The surface covered by this nanobody lies on a dihydrofolate reductase from the Bacteria candidate phyla. It is made mostly of loops, with charged side chains next to hydrophobic ones.

Target sequence: MDFALIAACDKEMGIGKGGTLPWHLPGELAYFHRVTSEVAGVQKRNAVIMGRKTWESIPEKRRPLPGRLNCVITRDENYPVPDGVLRFSSLEECLAGLDKDATLEKAYIIGGGELFRQAIAMEGCEAIYLTEVEGIFNCDTFFPPLPQEFNKNTESEVQEENGAKYKFVVYRRQ

Starting nanobody: DVQLQASGGGSVQAGGSLRLSCVASQNISNQPIVGWYRQVPGSQRERVALINDGYTVYAGSVEGRFTISRDNAKNSIYLQMNNLKPEDSAVYYCRAMGFGDYWGQGTQVTVSS

The predicted pose of the binder on its target:
Amino acid sequence: MDFALIAACDKEMGIGKGGTLPWHLPGELAYFHRVTSEVAGVQKRNAVIMGRKTWESIPEKRRPLPGRLNCVITRDENYPVPDGVLRFSSLEECLAGLDKDATLEKAYIIGGGELFRQAIAMEGCEAIYLTEVEGIFNCDTFFPPLPQEFNKNTESEVQEENGAKYKFVVYRRQ
Amino acid sequence: DVQLQASGGGSVQAGGSLRLSCVASQNISNQPIVGWYRQVPGSQRERVALINDGYTVYAGSVEGRFTISRDNAKNSIYLQMNNLKPEDSAVYYCRAMGFGDYWGQGTQVTVSS
Repeated sequence: MDFALIAACDKEMGIGKGGTLPWHLPGELAYFHRVTSEVAGVQKRNAVIMGRKTWESIPEKRRPLPGRLNCVITRDENYPVPDGVLRFSSLEECLAGLDKDATLEKAYIIGGGELFRQAIAMEGCEAIYLTEVEGIFNCDTFFPPLPQEFNKNTESEVQEENGAKYKFVVYRRQ
Repeated sequence: DVQLQASGGGSVQAGGSLRLSCVASQNISNQPIVGWYRQVPGSQRERVALINDGYTVYAGSVEGRFTISRDNAKNSIYLQMNNLKPEDSAVYYCRAMGFGDYWGQGTQVTVSS
């Protein structure tokens, strides 16, 4: 199954610090929800794929992320997930499982850093949604280098909120 | 395959200057991010200076004393270090990244009081 990555990074490609986002950008969060929820097909939905640490970083009252099939990647086969959430032992197993569901339109990998590193190298990675936040936030987790065949496809105007500037950028192969 | 080669390190008295150079084996103009990092044995590597598409930042401890630059025609990254202090002693590593992630081998800077 083809998929996209979605993240926000600082000027050093940092995506997190101490297991959390180092910024508070409600407009960026709204964009994330809109992109990952949007479907063209009637009675279609998207999947969101994440590692265990990313799942746990979402406040319990806000997970599973509504309107999307939530998939948690962990080698712990006994890891408890709510009804309607899927658990897979690997990204490959997840993507193969999702291929069997005809109601799915797109899949988005939403983190963390290790899962991004695995996924960005795969041929099924068709797009990278990368919000570029102005500043350096001294992160301890980083977005991987983009493959050479990706090019900036679209770039928004500068957004500004809470004293931070950022742009929505989409990279695609070619 | 891009390789970065750093040079220009050495020993200098406090208050002196050094200019570090980093030359890439191939064109790096497509890399939006270049930087210099340093490491003292037993410590974590730290960012000294970074350029990302016109955005430039310095570590607070070197601001006003160090200047990062790049010359895409020469496939080179530079660090001008002025008014050096003993605390600046470290191995300095250049980096180019964005589409790929490439590090130089390091060059030793030693500042004696």

Numbering runs sequentially along each chain and follows no antibody scheme. At the start, the binder's framework surrounded target Glu12, CDR2 lay against Lys11 and Glu134 to Ile136, CDR1 reached Met13 and Gln148, and CDR3 met Glu12, Leu146, Gln148 and Tyr171.

All structures and effects on binding were computed, not measured. Each design was compared with the reference, meaning the best design up to that point.

## Design 1: positions 52 and 101

The binder first received p.Asn52Asp + p.Asp101Gly. Asn52 in CDR2 had rested on target Lys11 and hydrogen-bonded to its backbone, while Asp101 in CDR3 only grazed Pro145. Together, the changes were a large setback for predicted binding, and no reliable pose emerged. Aspartate lacks asparagine's hydrogen-bond donor and glycine can loosen a loop, so either could have been responsible.

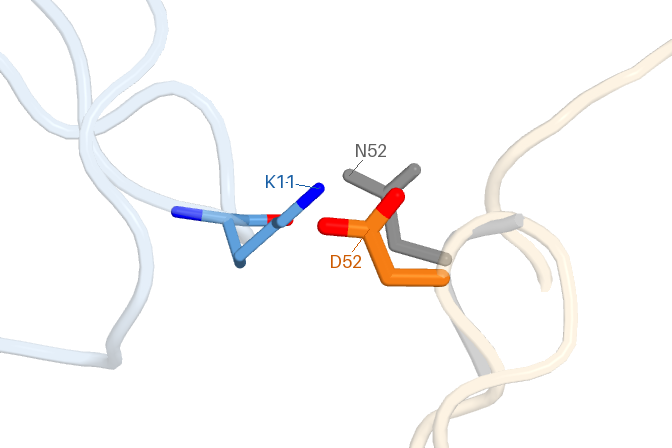
The p.Asn52Asp change near target Lys11, overlaid on the earlier pose, with the old side chain gray, the new one orange and target residues blue. In every panel, a dashed line is a polar contact in that particular model; the text follows the consensus of the predictions, so the two can differ.

## Design 2: position 100

With p.Gly100Ser, CDR3 gained a side chain where glycine had brushed target Pro145, Leu146 and Gln148. The result was likely a far poorer binder than the reference, and its placement was uncertain. The loop may need glycine's backbone freedom, or there may be no room for a side chain.

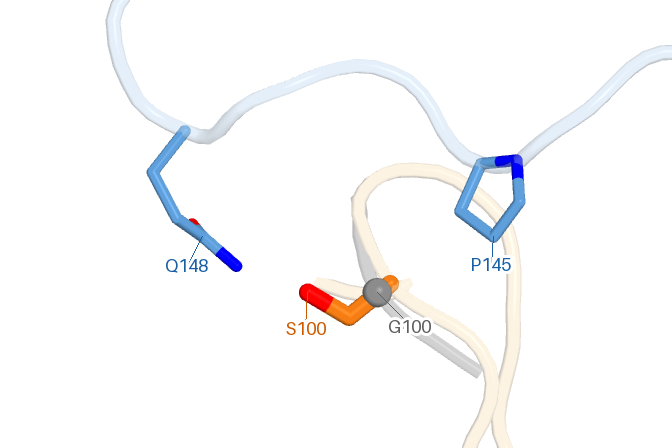
The p.Gly100Ser change on the earlier pose, beside target Pro145 and Gln148.

## Design 3: positions 30 and 101

Next came p.Asn30His + p.Asp101Trp. Asn30 in CDR1 had hydrogen-bonded to target Gln148, and Asp101 had only skimmed Pro145. Predicted affinity moved sharply downward, leaving no dependable model of the complex. A lost hydrogen bond or the bulk of tryptophan might explain this, but the two could not be separated.

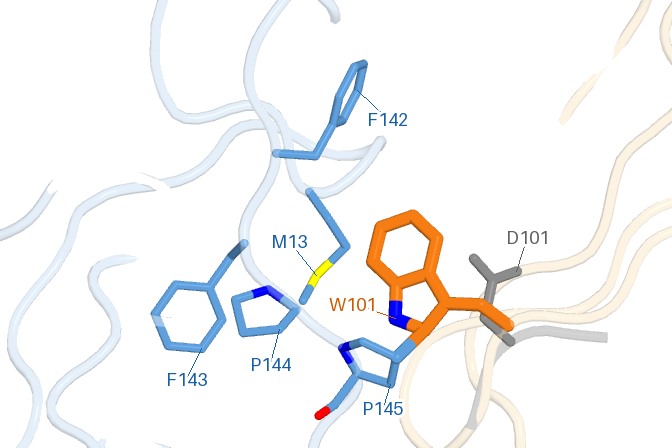
The p.Asp101Trp change with target Met13 and Phe142 to Pro145.

## Design 4: position 95

In p.Arg95Tyr, tyrosine replaced an arginine at the base of CDR3 that had only marginal contact with target Glu12. Modelled binding worsened greatly, and the binder found no convincing position. So faint a contact hardly explains the loss, though arginine may have supported the loop or favored the nearby acid through its charge.

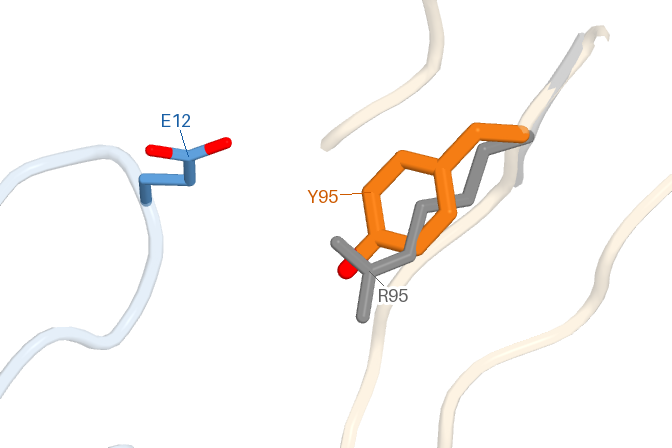
The p.Arg95Tyr change near target Glu12, superimposed on the earlier pose.

## Design 5: position 55

The change p.Tyr55Trp enlarged a CDR2 ring that lay against target Lys11, Glu134, Gly135 and Ile136. It was an improvement for predicted binding, and this design became the reference. Tryptophan touched the same residues, while binder Arg47 lost its hydrogen bond to target Asn138. The broader ring probably covered this patch of backbone and side-chain carbon more fully.

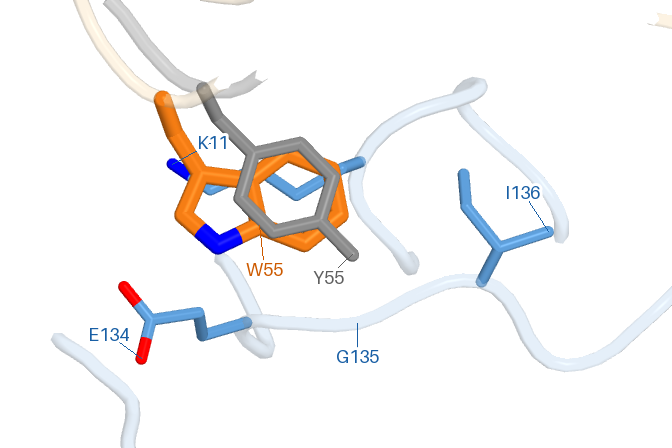
The p.Tyr55Trp change with target Lys11, Glu134, Gly135 and Ile136.

## Design 6: position 99

In CDR3, p.Phe99Glu put an acid where phenylalanine had nestled against target Leu146 and Tyr171, its backbone hydrogen-bonded to Gln148. This design was expected to bind far more weakly than the reference and had no trustworthy pose. A charged group would probably pay heavily for giving up water among these hydrophobic neighbors.

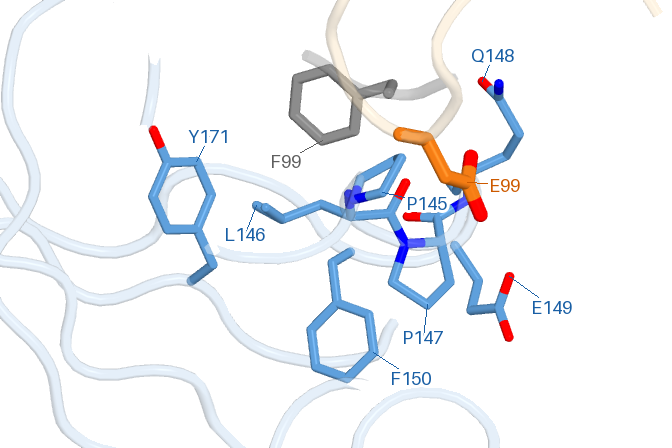
The p.Phe99Glu change on the earlier pose, with target Pro145 to Phe150 and Tyr171.

## Design 7: positions 52 and 99

The pair p.Asn52Trp + p.Phe99Arg replaced both the asparagine bonded to target Lys11 and the ring lying on Leu146 and Tyr171. Computed affinity fell steeply, and the complex could not be modelled with confidence. A positive charge may suit position 99 no better than a negative one, although tryptophan at 52 could also have done the damage.

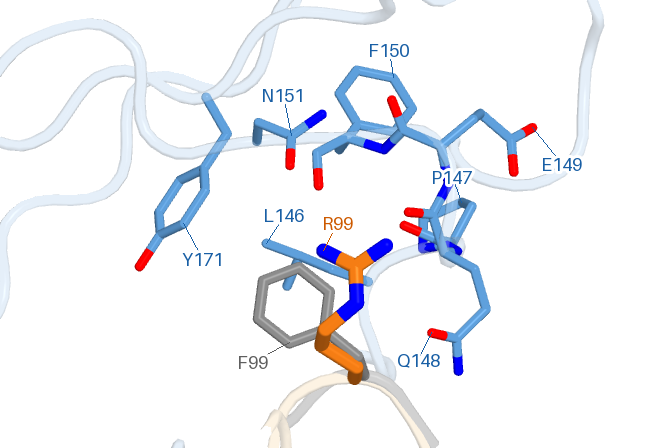
The p.Phe99Arg change overlaid on the earlier pose, with target Leu146 to Asn151 and Tyr171.

## Design 8: position 33

With p.Ile33Lys, a long, charged side chain replaced the CDR1 isoleucine that leaned on target Met13. Predicted binding became much worse, with no credible pose. Lysine probably made a poor partner for methionine, and its charge may have been unwelcome near target Lys11.

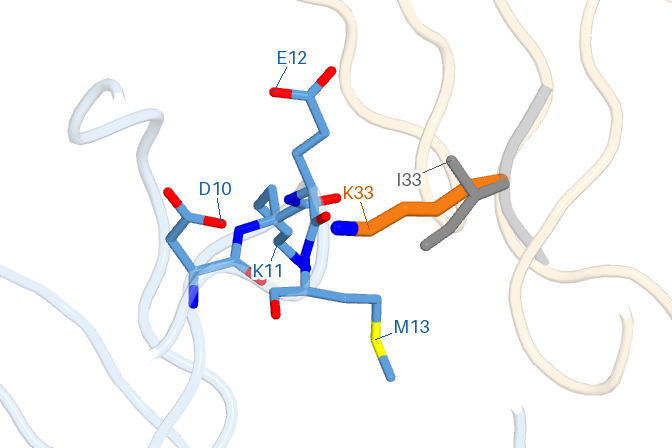
The p.Ile33Lys change on the earlier pose, beside target Asp10 to Met13.

## Design 9: position 55

The change p.Trp55Asn put a small amide in place of the ring spanning target Lys11 and Glu134 to Ile136. It was a major setback for modelled binding, and the binder's position was left unresolved. The order of tryptophan, then tyrosine, then asparagine suggests that this patch rewards a broad aromatic face.

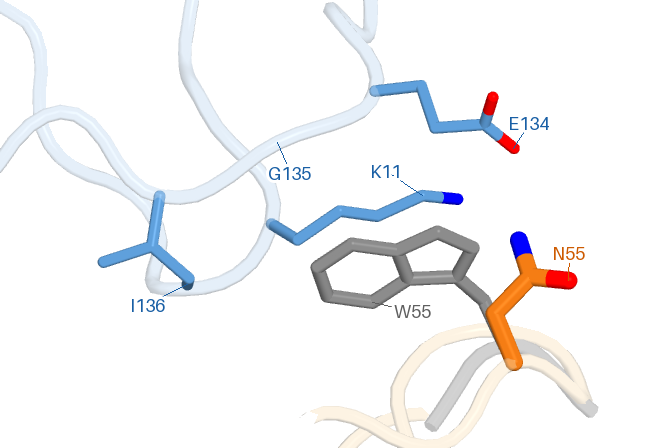
The p.Trp55Asn change superimposed on the earlier pose, with target Lys11 and Glu134 to Ile136.

## Design 10: positions 30 and 98

Two arginines arrived with p.Asn30Arg + p.Gly98Arg. Asn30 had hydrogen-bonded to target Gln148, and Gly98 in CDR3 had made a backbone-to-backbone hydrogen bond with Leu146. This was likely a better binder than the reference, and it took over that role, with Trp55 retained.

Arg30 hydrogen-bonded to target Asn151 and to the backbone of Gln148 and Phe150. Arg98 kept the backbone bond, lay along Met13 and Leu146, formed a salt bridge with Glu132 and hydrogen-bonded to Tyr171. Binder Met97 also gained contact with Met13. Arginine's long stem and charged tip seem suited to crossing hydrophobic surface toward polar partners, though neither change could be credited alone.

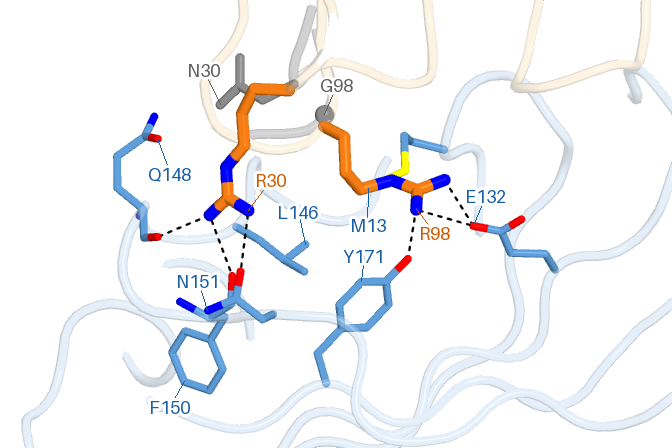
The p.Asn30Arg + p.Gly98Arg changes with target Met13, Glu132, Leu146, Gln148, Phe150, Asn151 and Tyr171.

## Design 11: positions 30 and 102

In p.Arg30Asn + p.Tyr102Leu, the arginine bonded to target Gln148, Phe150 and Asn151 reverted, and a CDR3 tyrosine that brushed Gln148 was replaced. Predicted affinity moved downward. Asn30 scarcely reached Gln148 and Leu102 made no stable contact, although binder Asn52 gained a hydrogen bond to target Glu132. Losing arginine's reach is a plausible cause, but the tyrosine may also have mattered.

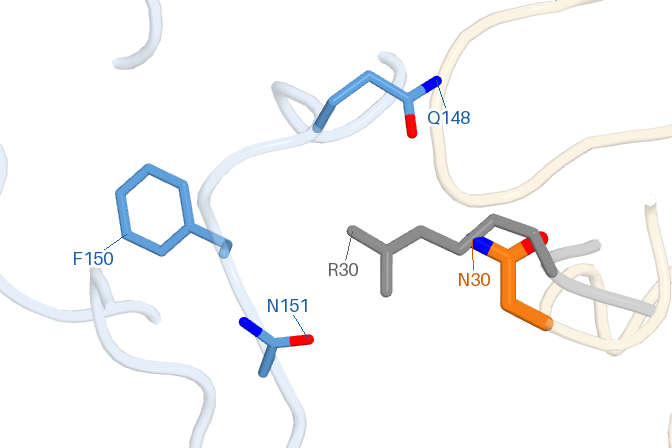
The p.Arg30Asn change with target Gln148, Phe150 and Asn151.

## Design 12: positions 52 and 98

The combination p.Asn52Thr + p.Arg98Ala altered the asparagine bonded to target Lys11 and the arginine touching Met13, Glu132, Leu146 and Tyr171. Computed binding worsened considerably.

Thr52 still touched Lys11 but made no hydrogen bond. Ala98 kept only the Met13 contact and the backbone bond to Leu146. Elsewhere, binder Asp53 gained a salt bridge to Lys11 and Val57 met Ile136, while Arg47 stopped packing against Glu12 and Trp55 left Ile136. The gains apparently could not offset the losses, and both changes may have contributed.

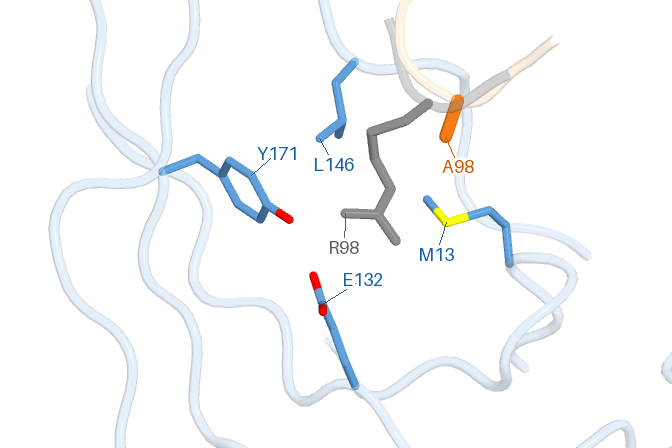
The p.Arg98Ala change with target Met13, Glu132, Leu146 and Tyr171.

## Design 13: position 33

The change p.Ile33Val trimmed one carbon from the side chain resting on target Met13. It was a large setback for predicted binding. Valine no longer reached Met13 and only grazed Lys11. Taken with the lysine result, this suggests that the position needs both hydrophobic character and sufficient length.

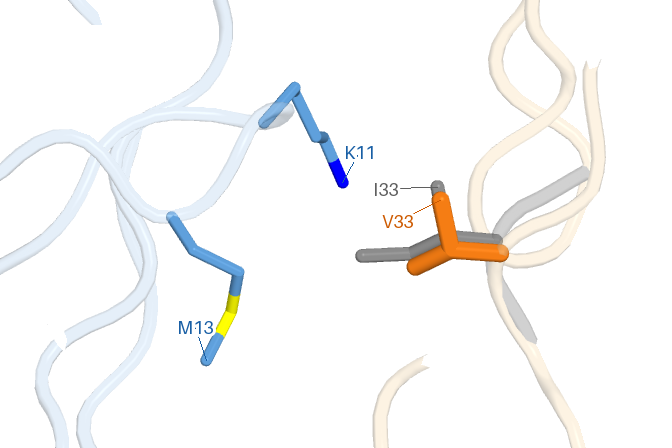
The p.Ile33Val change with target Lys11 and Met13.

## Design 14: position 100

With p.Gly100Thr, a branched residue replaced the glycine that skirted target Pro145, Leu146 and Gln148. The design was likely a much poorer binder than the reference and yielded no reliable pose. As with serine, crowding or a restricted backbone may have disturbed CDR3.

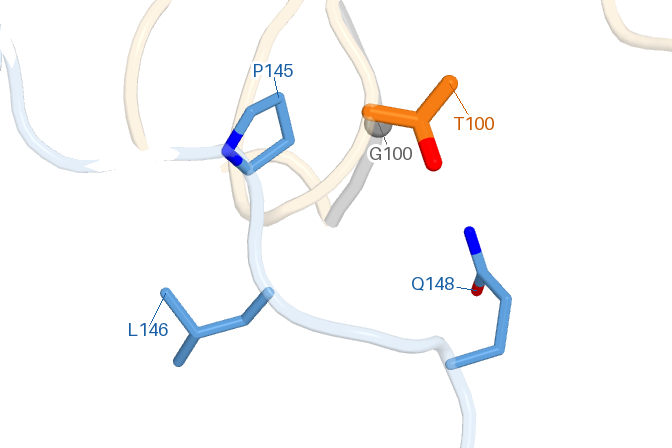
The p.Gly100Thr change on the earlier pose, beside target Pro145, Leu146 and Gln148.

## Design 15: position 50

In CDR2, p.Leu50Lys placed a positive charge where leucine had pressed against target Glu12. Modelled affinity dropped a long way. Lys50 did form a salt bridge with Glu12, but binder Tyr37 lost its hydrogen bond to that residue, Arg47 no longer packed against it, and Trp55 lost contact with Glu134. The new charge seems to have disrupted an arrangement that already served the glutamate well.

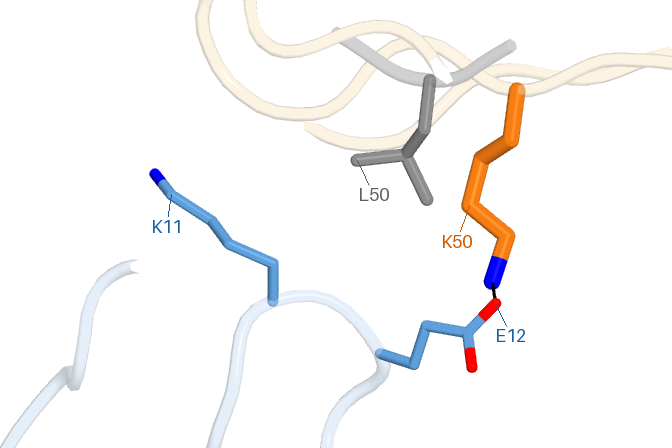
The p.Leu50Lys change with target Lys11 and Glu12.

## Design 16: position 99

The change p.Phe99Met substituted a flexible hydrophobic chain for the ring, which by then touched target Leu146, Phe150 and Tyr171 and bonded to Gln148 through its backbone. Predicted binding worsened. Methionine kept those contacts except Tyr171, and binder Met97 lost touch with target Met13. It fared less badly than glutamate had, probably because it preserved the hydrophobic character while filling the site less fully than a ring.

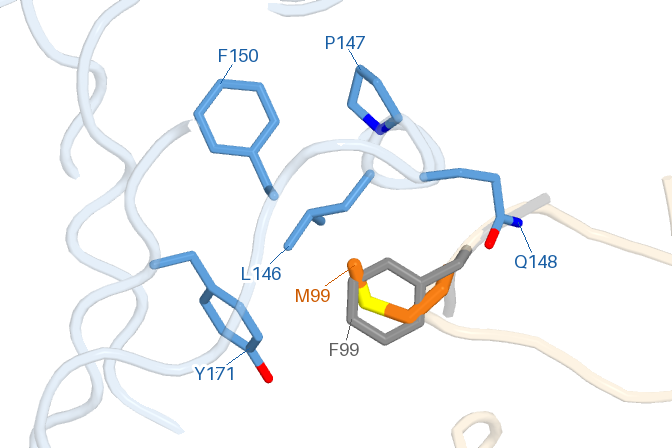
The p.Phe99Met change with target Leu146, Pro147, Gln148, Phe150 and Tyr171.

## What this target wants from a binder

The best overall was design 10, carrying p.Asn30Arg + p.Tyr55Trp + p.Gly98Arg. It was predicted to bind far better than the starting nanobody, with a confidently modelled interface.

Final sequence: DVQLQASGGGSVQAGGSLRLSCVASQNISRQPIVGWYRQVPGSQRERVALINDGWTVYAGSVEGRFTISRDNAKNSIYLQMNNLKPEDSAVYYCRAMRFGDYWGQGTQVTVSS

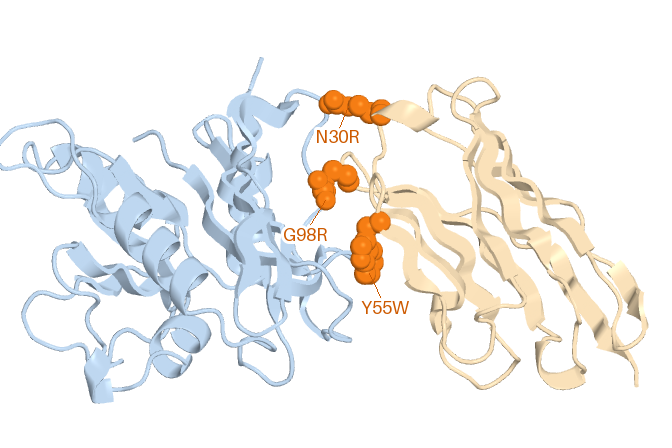
The whole final complex, with the target pale blue, the binder pale orange and side chains that differ from the start as orange spheres.

The predictions favored a broad aromatic ring at binder position 55, over target Lys11 and Glu134 to Ile136, and phenylalanine at 99, against Leu146, Phe150 and Tyr171. They also favored isoleucine at 33 to reach Met13. Arginines at 30 and 98, supported as a pair, extended the interface to Asn151, the nearby backbone and Glu132. Target Glu12 was best left among binder Tyr37, Arg47, Leu50 and Met97. Keeping Asn52 for the Lys11 backbone also looked prudent, though it was never changed alone.

The predictions argued against putting charges at the packing positions 33, 50 and 99, even for a new salt bridge, and against shrinking the side chains at 33 or 55. They also favored keeping Arg95 and Gly100, which hardly touched the target yet proved costly to replace.